Engineer: The target is YizB, a putative DNA-binding protein from Actinomycetes: MDSDRRGQWLRGVLDICVLALLSKGESYGYQLAQALDAAGVGPIQGGTLYPVLLRLQKTGLVTAQWREGNAGPARKYYRLTDDGHAALRAGGSAWLTFVQPVNDIVTKGVTR

The starting binder is an antibody Fv: VH: QITLKESGPTLVKPTQTLTLTCTFSGFSADDDDVMVSWIRQPPGKALEWLASIFGNDKKYYNPSLKSRLTVTKDTSKNQVVLTMTNMDPVDTATYYCARRDDQGFQYWGQGTLVTVSS VL: DIQMTQSPSSLSTSVGDRVTITCRASQDIDDGLAWYQQKPGKAPKLLIYDADFLQSGVASRFSGSGSGTDFTFTISSLQPEDVATYFCQQSYRMPYTFGQGTKLEIK

Where do they meet?

Analyst: The heavy chain, HC, covers target strand residues including Trp66, Glu68 and Lys76. The light chain, LC, reaches the target's helical Tyr30 and Gly46 and its loop around Pro73. Numbering is sequential along each chain, and residues without HC or LC belong to the target. However plausible, the structures and binding effects are all computed, not measured.

Engineer: Does the HC Arg100→Tyr variant show enhanced affinity over the start?

Analyst: No, predicted affinity is diminished. The arginine, in CDR-H3, rests against Trp66. The variant cannot be placed reliably on the target, so contacts offer no explanation. The start remains the parent sequence.

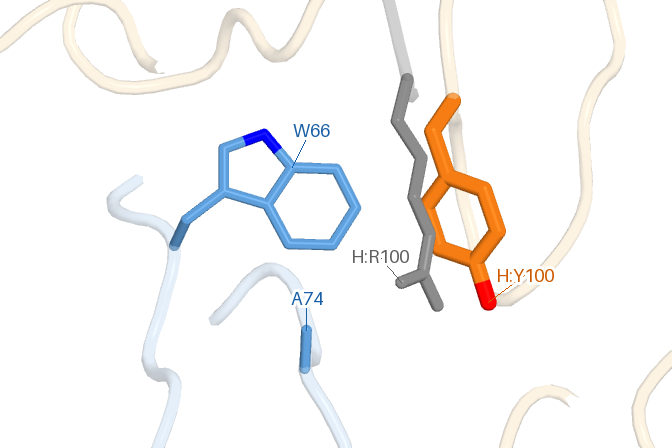
HC Arg100→Tyr is shown with the old side chain gray, the new one orange, and target Trp66 and Ala74 blue. In every panel, a dashed line is a polar contact in that particular model; the text follows the consensus of the predictions, so the two can differ.

Engineer: Does HC Tyr60→Arg with LC Asp31→His enhance binding?

Analyst: Yes, it enhances predicted binding, and both mutations carry forward. In CDR-H2, arginine turns a hydrogen bond to Glu68 into a salt bridge. In CDR-L1, histidine gives up a salt bridge with Arg75 but adds a hydrogen bond to Tyr30 while still lying against it. LC Arg93 also gains a hydrogen bond to the Ala71 backbone. Either mutation could be responsible.

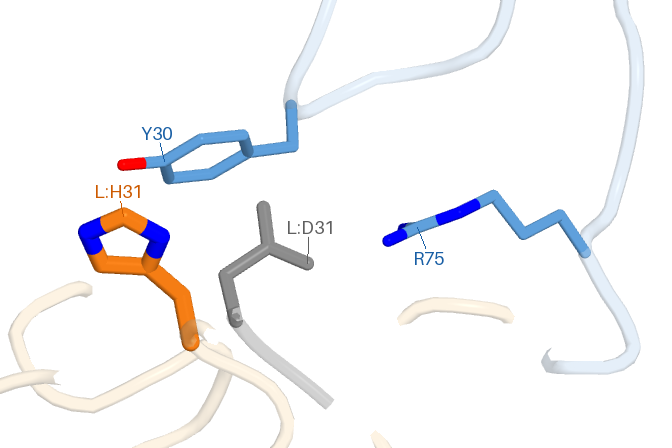
LC Asp31→His is shown with target Tyr30 and Arg75.

Engineer: True or false: HC Asp101→Glu with HC Asp102→Phe would boost affinity.

Analyst: True, computed affinity goes up, and both CDR-H3 mutations join the parent sequence. Glutamate keeps the Lys76 salt bridge and adds a backbone hydrogen bond there. Phenylalanine loses aspartate's contacts with Lys76 and the Gly29 backbone, stays against Tyr50 and reaches Leu54. Nearby, HC Gln103 leaves Tyr50 to bond with the Ala74 backbone. The longer acid or the added hydrophobic surface may help, but this trial cannot separate them.

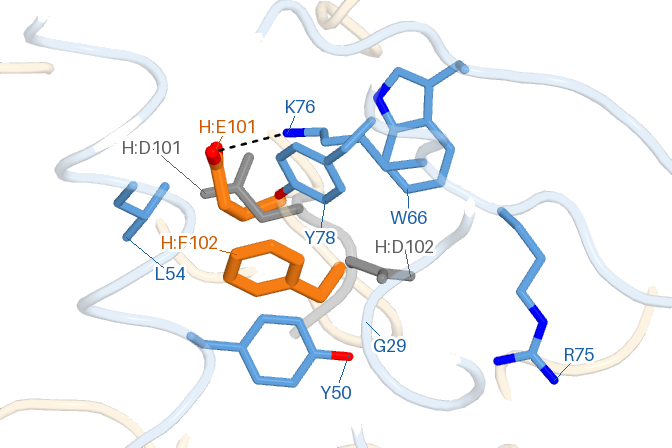
HC Asp101→Glu and HC Asp102→Phe are shown with target residues including Tyr50, Leu54 and Lys76.

Engineer: Does HC Arg100→Ile with LC Tyr92→Trp show enhanced affinity over the parent sequence?

Analyst: No, predicted affinity is comparable, and neither is kept. Isoleucine touches Trp66 as arginine does, and in CDR-L3 tryptophan takes over tyrosine's contact with Pro73. Preserved packing may explain the tie.

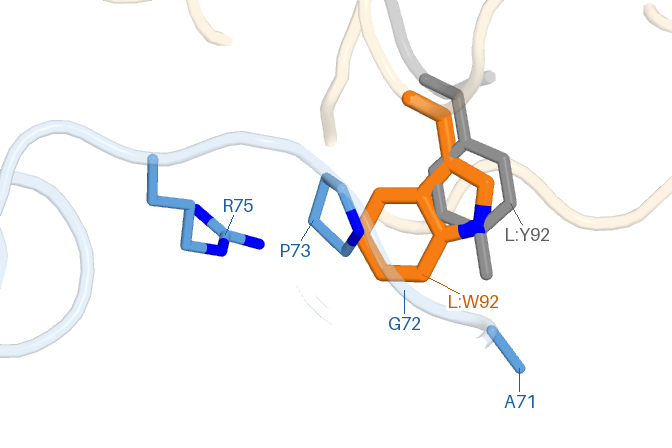
LC Tyr92→Trp is shown with target Ala71, Gly72, Pro73 and Arg75.

Engineer: Does HC Asp32→Glu enhance binding?

Analyst: No, modelled binding is essentially unaltered, so aspartate stays. Either acid at this CDR-H1 position lies against Gln65 and forms a backbone-to-backbone hydrogen bond with Trp66, which presumably gains nothing from a longer side chain.

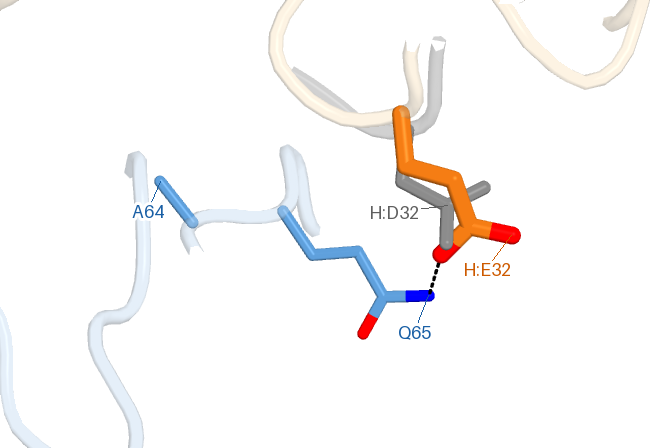
HC Asp32→Glu is shown with target Ala64 and Gln65.

Engineer: True or false: HC Gln103→His with LC Tyr92→Glu would boost affinity.

Analyst: False; predicted affinity stays level, and the parent sequence stands. Glutamate keeps the Pro73 contact and adds a salt bridge with Arg75, but histidine loses glutamine's bond to Ala74. HC Glu101 also loses its backbone bond to Lys76, and HC Phe102 leaves Leu54. Gains and losses may cancel.

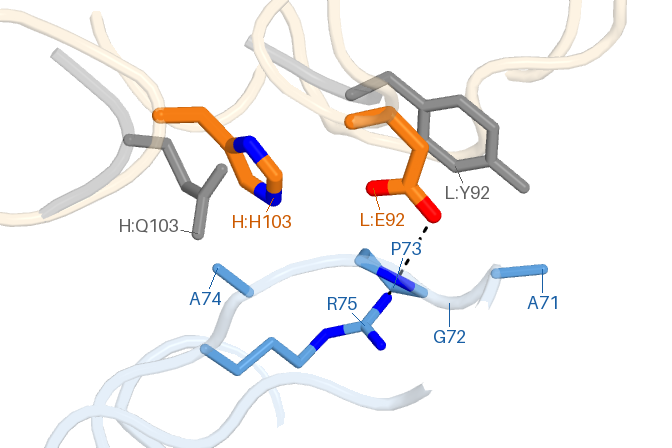
LC Tyr92→Glu and HC Gln103→His are shown with target Ala71 through Arg75.

Engineer: Does LC Asp30→Trp with LC Phe53→Leu show enhanced affinity?

Analyst: No, predicted affinity is greatly diminished, and both are dropped. In CDR-L1, aspartate and tryptophan alike only graze Arg75. In CDR-L2, phenylalanine spans Tyr30, Ala33, Gly46 and Tyr50, whereas leucine reaches just Tyr30 and Ala33. Losing the broad aromatic ring is a likely cause, though the tryptophan could contribute.

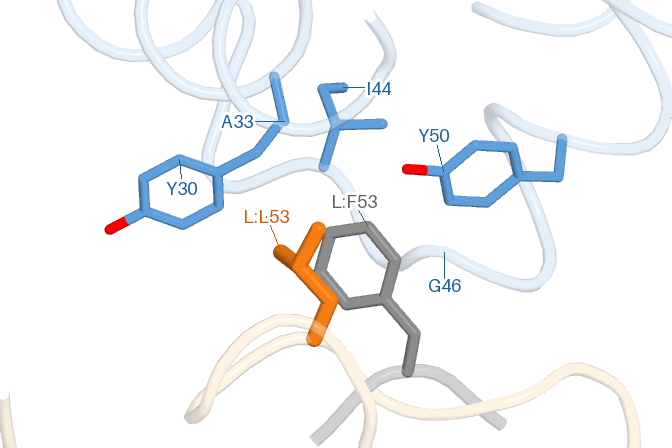
LC Phe53→Leu is shown with target Tyr30, Ala33, Ile44, Gly46 and Tyr50.

Engineer: Does HC Asp33→Leu enhance binding?

Analyst: No, it sharply reduces predicted binding, so aspartate stays. This CDR-H1 residue hydrogen-bonds to Gln57, touches Ala64 and Lys76, and has a backbone hydrogen bond with Trp66. The variant yields no trustworthy bound arrangement. Leucine's side chain cannot hydrogen-bond, so the site plausibly prefers a small polar group.

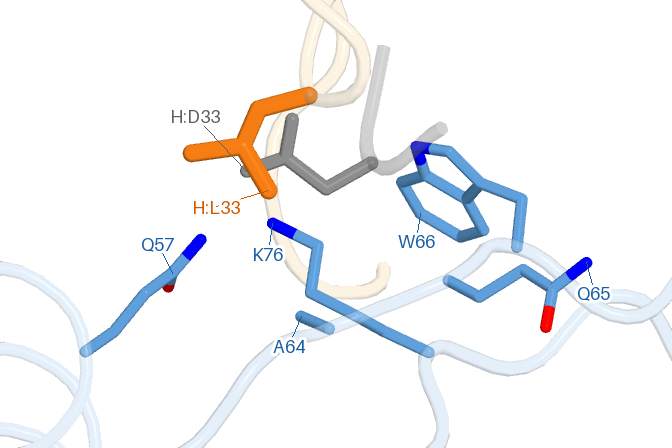
HC Asp33→Leu is shown with target Gln57, Ala64, Gln65, Trp66 and Lys76.

Engineer: True or false: the reversion HC Phe102→Asp would boost affinity.

Analyst: False; computed affinity stays level, and phenylalanine remains. Aspartate trades the ring's packing against Tyr50 and Leu54 for a salt bridge with Arg75 and hydrogen bonds to Tyr50 and the Lys76 backbone. HC Gln103 returns to Tyr50, but it, HC Glu101 and LC Asp50 lose hydrogen bonds. Both chemistries seem workable, which hints that HC Glu101 matters more in the earlier paired gain.

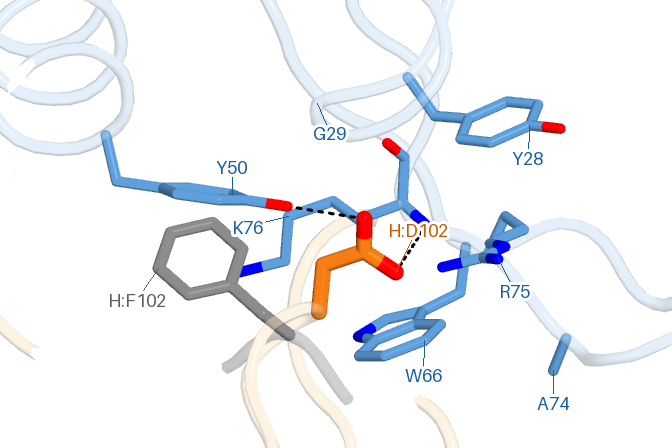
HC Phe102→Asp is shown with target residues including Tyr50, Arg75 and Lys76.

Engineer: Does HC Arg100→Tyr with LC Asp50→Trp show enhanced affinity over the parent sequence?

Analyst: No, predicted affinity is diminished, and neither is adopted. Tyrosine keeps the Trp66 contact. In CDR-L2, tryptophan still meets Tyr30 but lacks aspartate's hydrogen bond to Tyr50, and HC Glu101 loses its backbone bond to Lys76. The HC mutation also fares worse alone, so the tryptophan cannot be singled out.

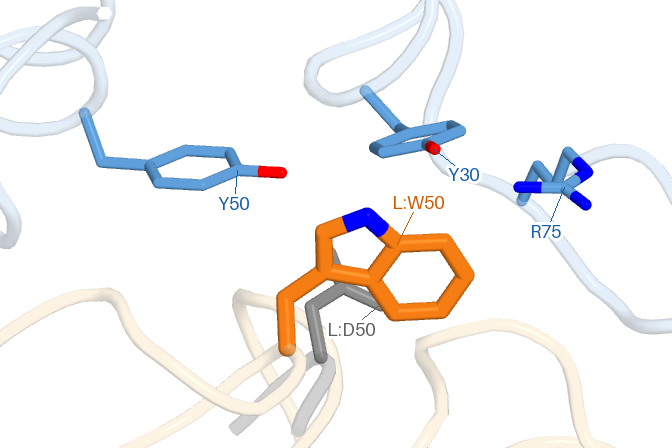
LC Asp50→Trp is shown with target Tyr30, Tyr50 and Arg75.

Engineer: Does LC Gly32→Asn enhance binding?

Analyst: Yes, it enhances modelled binding and enters the parent sequence. Glycine at this CDR-L1 position makes no lasting target contact, while asparagine settles against Pro73. A modest side chain probably fills unused space beside that loop.

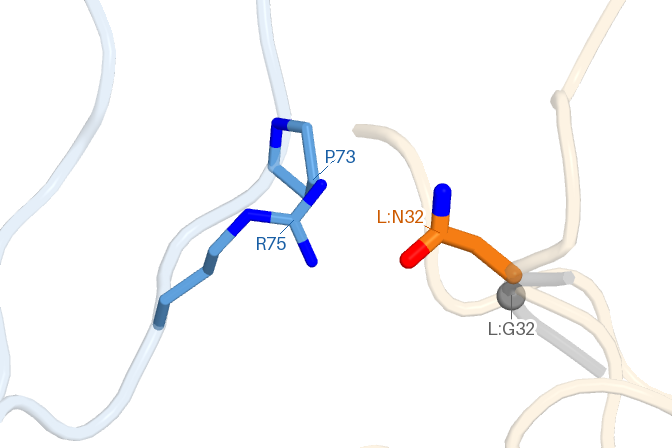
LC Gly32→Asn is shown with target Pro73 and Arg75.

Engineer: True or false: LC Tyr49→Gly with LC Asp50→Lys would boost affinity.

Analyst: False; predicted affinity goes down, so both are discarded. The framework tyrosine leans on Tyr50, and the aspartate touches Tyr30 and hydrogen-bonds to Tyr50. Neither replacement holds a steady contact. Releasing these target rings likely explains the drop, though each mutation's share is unknown.

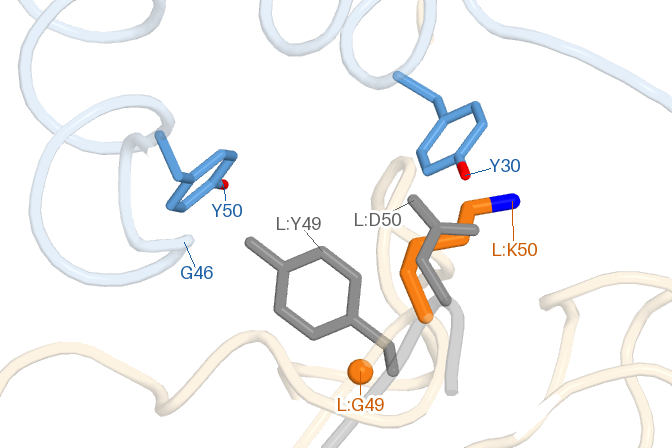
LC Tyr49→Gly and LC Asp50→Lys are shown with target Tyr30, Gly46 and Tyr50.

Engineer: Does LC Tyr49→Arg with LC Tyr92→Trp show enhanced affinity?

Analyst: No, computed affinity is diminished, and the parent sequence stands. Arginine retains contact with Tyr50, and tryptophan with Gly72 and Pro73. However, LC Tyr92 now hydrogen-bonds to the Ala71 backbone, and tryptophan does not. HC Asp33 also loses a backbone bond to Lys76. LC Tyr92 has no such bond to lose in the earlier tryptophan trial, which may explain the difference, but the accompanying mutation differs too.

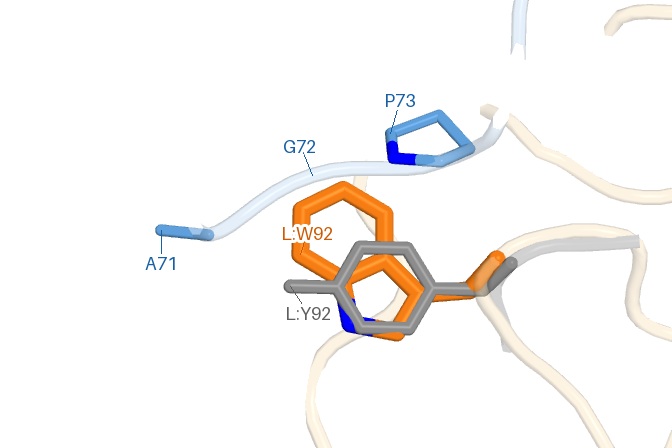
LC Tyr92→Trp is shown with target Ala71, Gly72 and Pro73.

Engineer: Does HC Phe54→Tyr enhance binding?

Analyst: No, predicted binding is about the same, so phenylalanine stays. Both rings lie against Trp66 and Glu68 from CDR-H2. Tyrosine adds a hydrogen bond to Glu68, which may only repay the cost of taking its hydroxyl out of water.

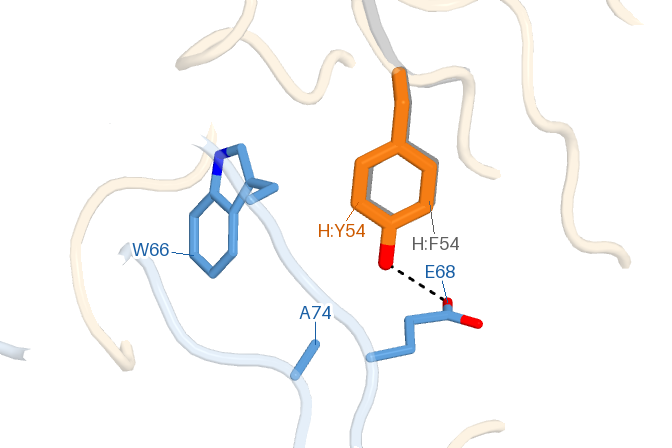
HC Phe54→Tyr is shown with target Trp66, Glu68 and Ala74.

Engineer: True or false: HC Met35→Phe would boost affinity.

Analyst: False; expected affinity stays level, and methionine remains. Both side chains meet Trp66 from CDR-H1, while HC Asp33 exchanges its backbone bond to Lys76 for a salt bridge. Either hydrophobic group seems adequate.

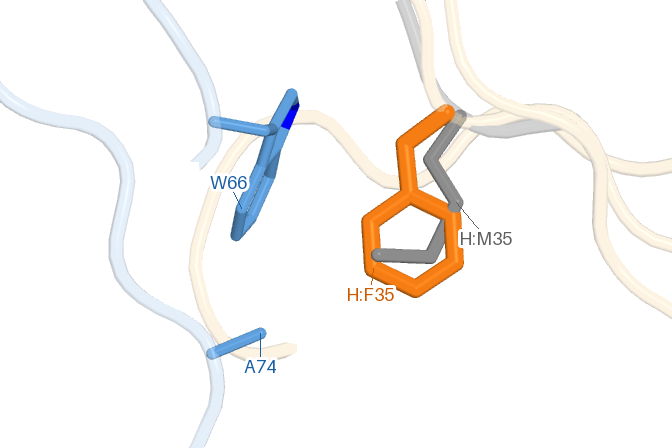
HC Met35→Phe is shown with target Trp66 and Ala74.

Engineer: Which design ranks best overall?

Analyst: The one carrying HC Tyr60→Arg, HC Asp101→Glu, HC Asp102→Phe, LC Asp31→His and LC Gly32→Asn. Its predicted binding is far better than the start's, with moderate confidence in the modelled interface.

Its sequence is: VH: QITLKESGPTLVKPTQTLTLTCTFSGFSADDDDVMVSWIRQPPGKALEWLASIFGNDKKRYNPSLKSRLTVTKDTSKNQVVLTMTNMDPVDTATYYCARREFQGFQYWGQGTLVTVSS VL: DIQMTQSPSSLSTSVGDRVTITCRASQDIDHNLAWYQQKPGKAPKLLIYDADFLQSGVASRFSGSGSGTDFTFTISSLQPEDVATYFCQQSYRMPYTFGQGTKLEIK

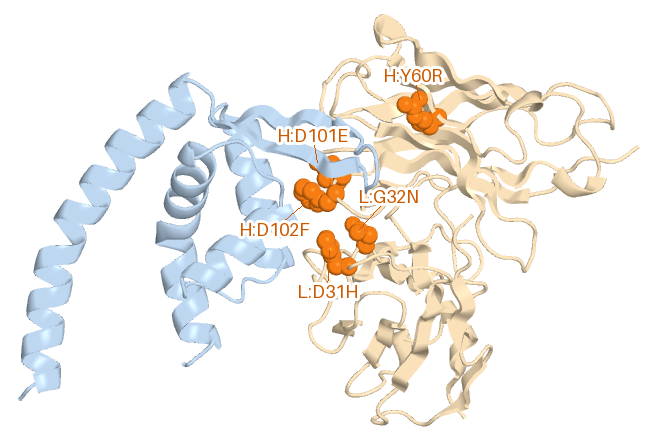
The whole complex is shown with the target pale blue, the binder pale orange, and side chains that differ from the start as orange spheres.

Engineer: What does this target want from a binder?

Analyst: Along the strands, the predictions favor small, polar HC Asp33 beside Gln57, acidic HC Glu101 at Lys76, and basic HC Lys58 and HC Arg60 around Glu68, although the glutamate and arginine each arrive as half of a pair. Trp66 takes packing from HC Met35, HC Phe54 and HC Arg100.

At the helices, they favor aromatic LC Phe53 and LC Tyr49, with LC Asp50 hydrogen-bonding to Tyr50 and LC His31 against Tyr30. HC position 102 accepts either phenylalanine or aspartate. At the Pro73 loop, they favor LC Asn32 over glycine, alongside LC Tyr92.

They argue against leucine at HC position 33 and tyrosine at HC position 100. From paired mutations, they also caution against stripping the LC rings and hydrogen bonds around Tyr30 and Tyr50. An extra polar contact alone does not guarantee better predicted binding.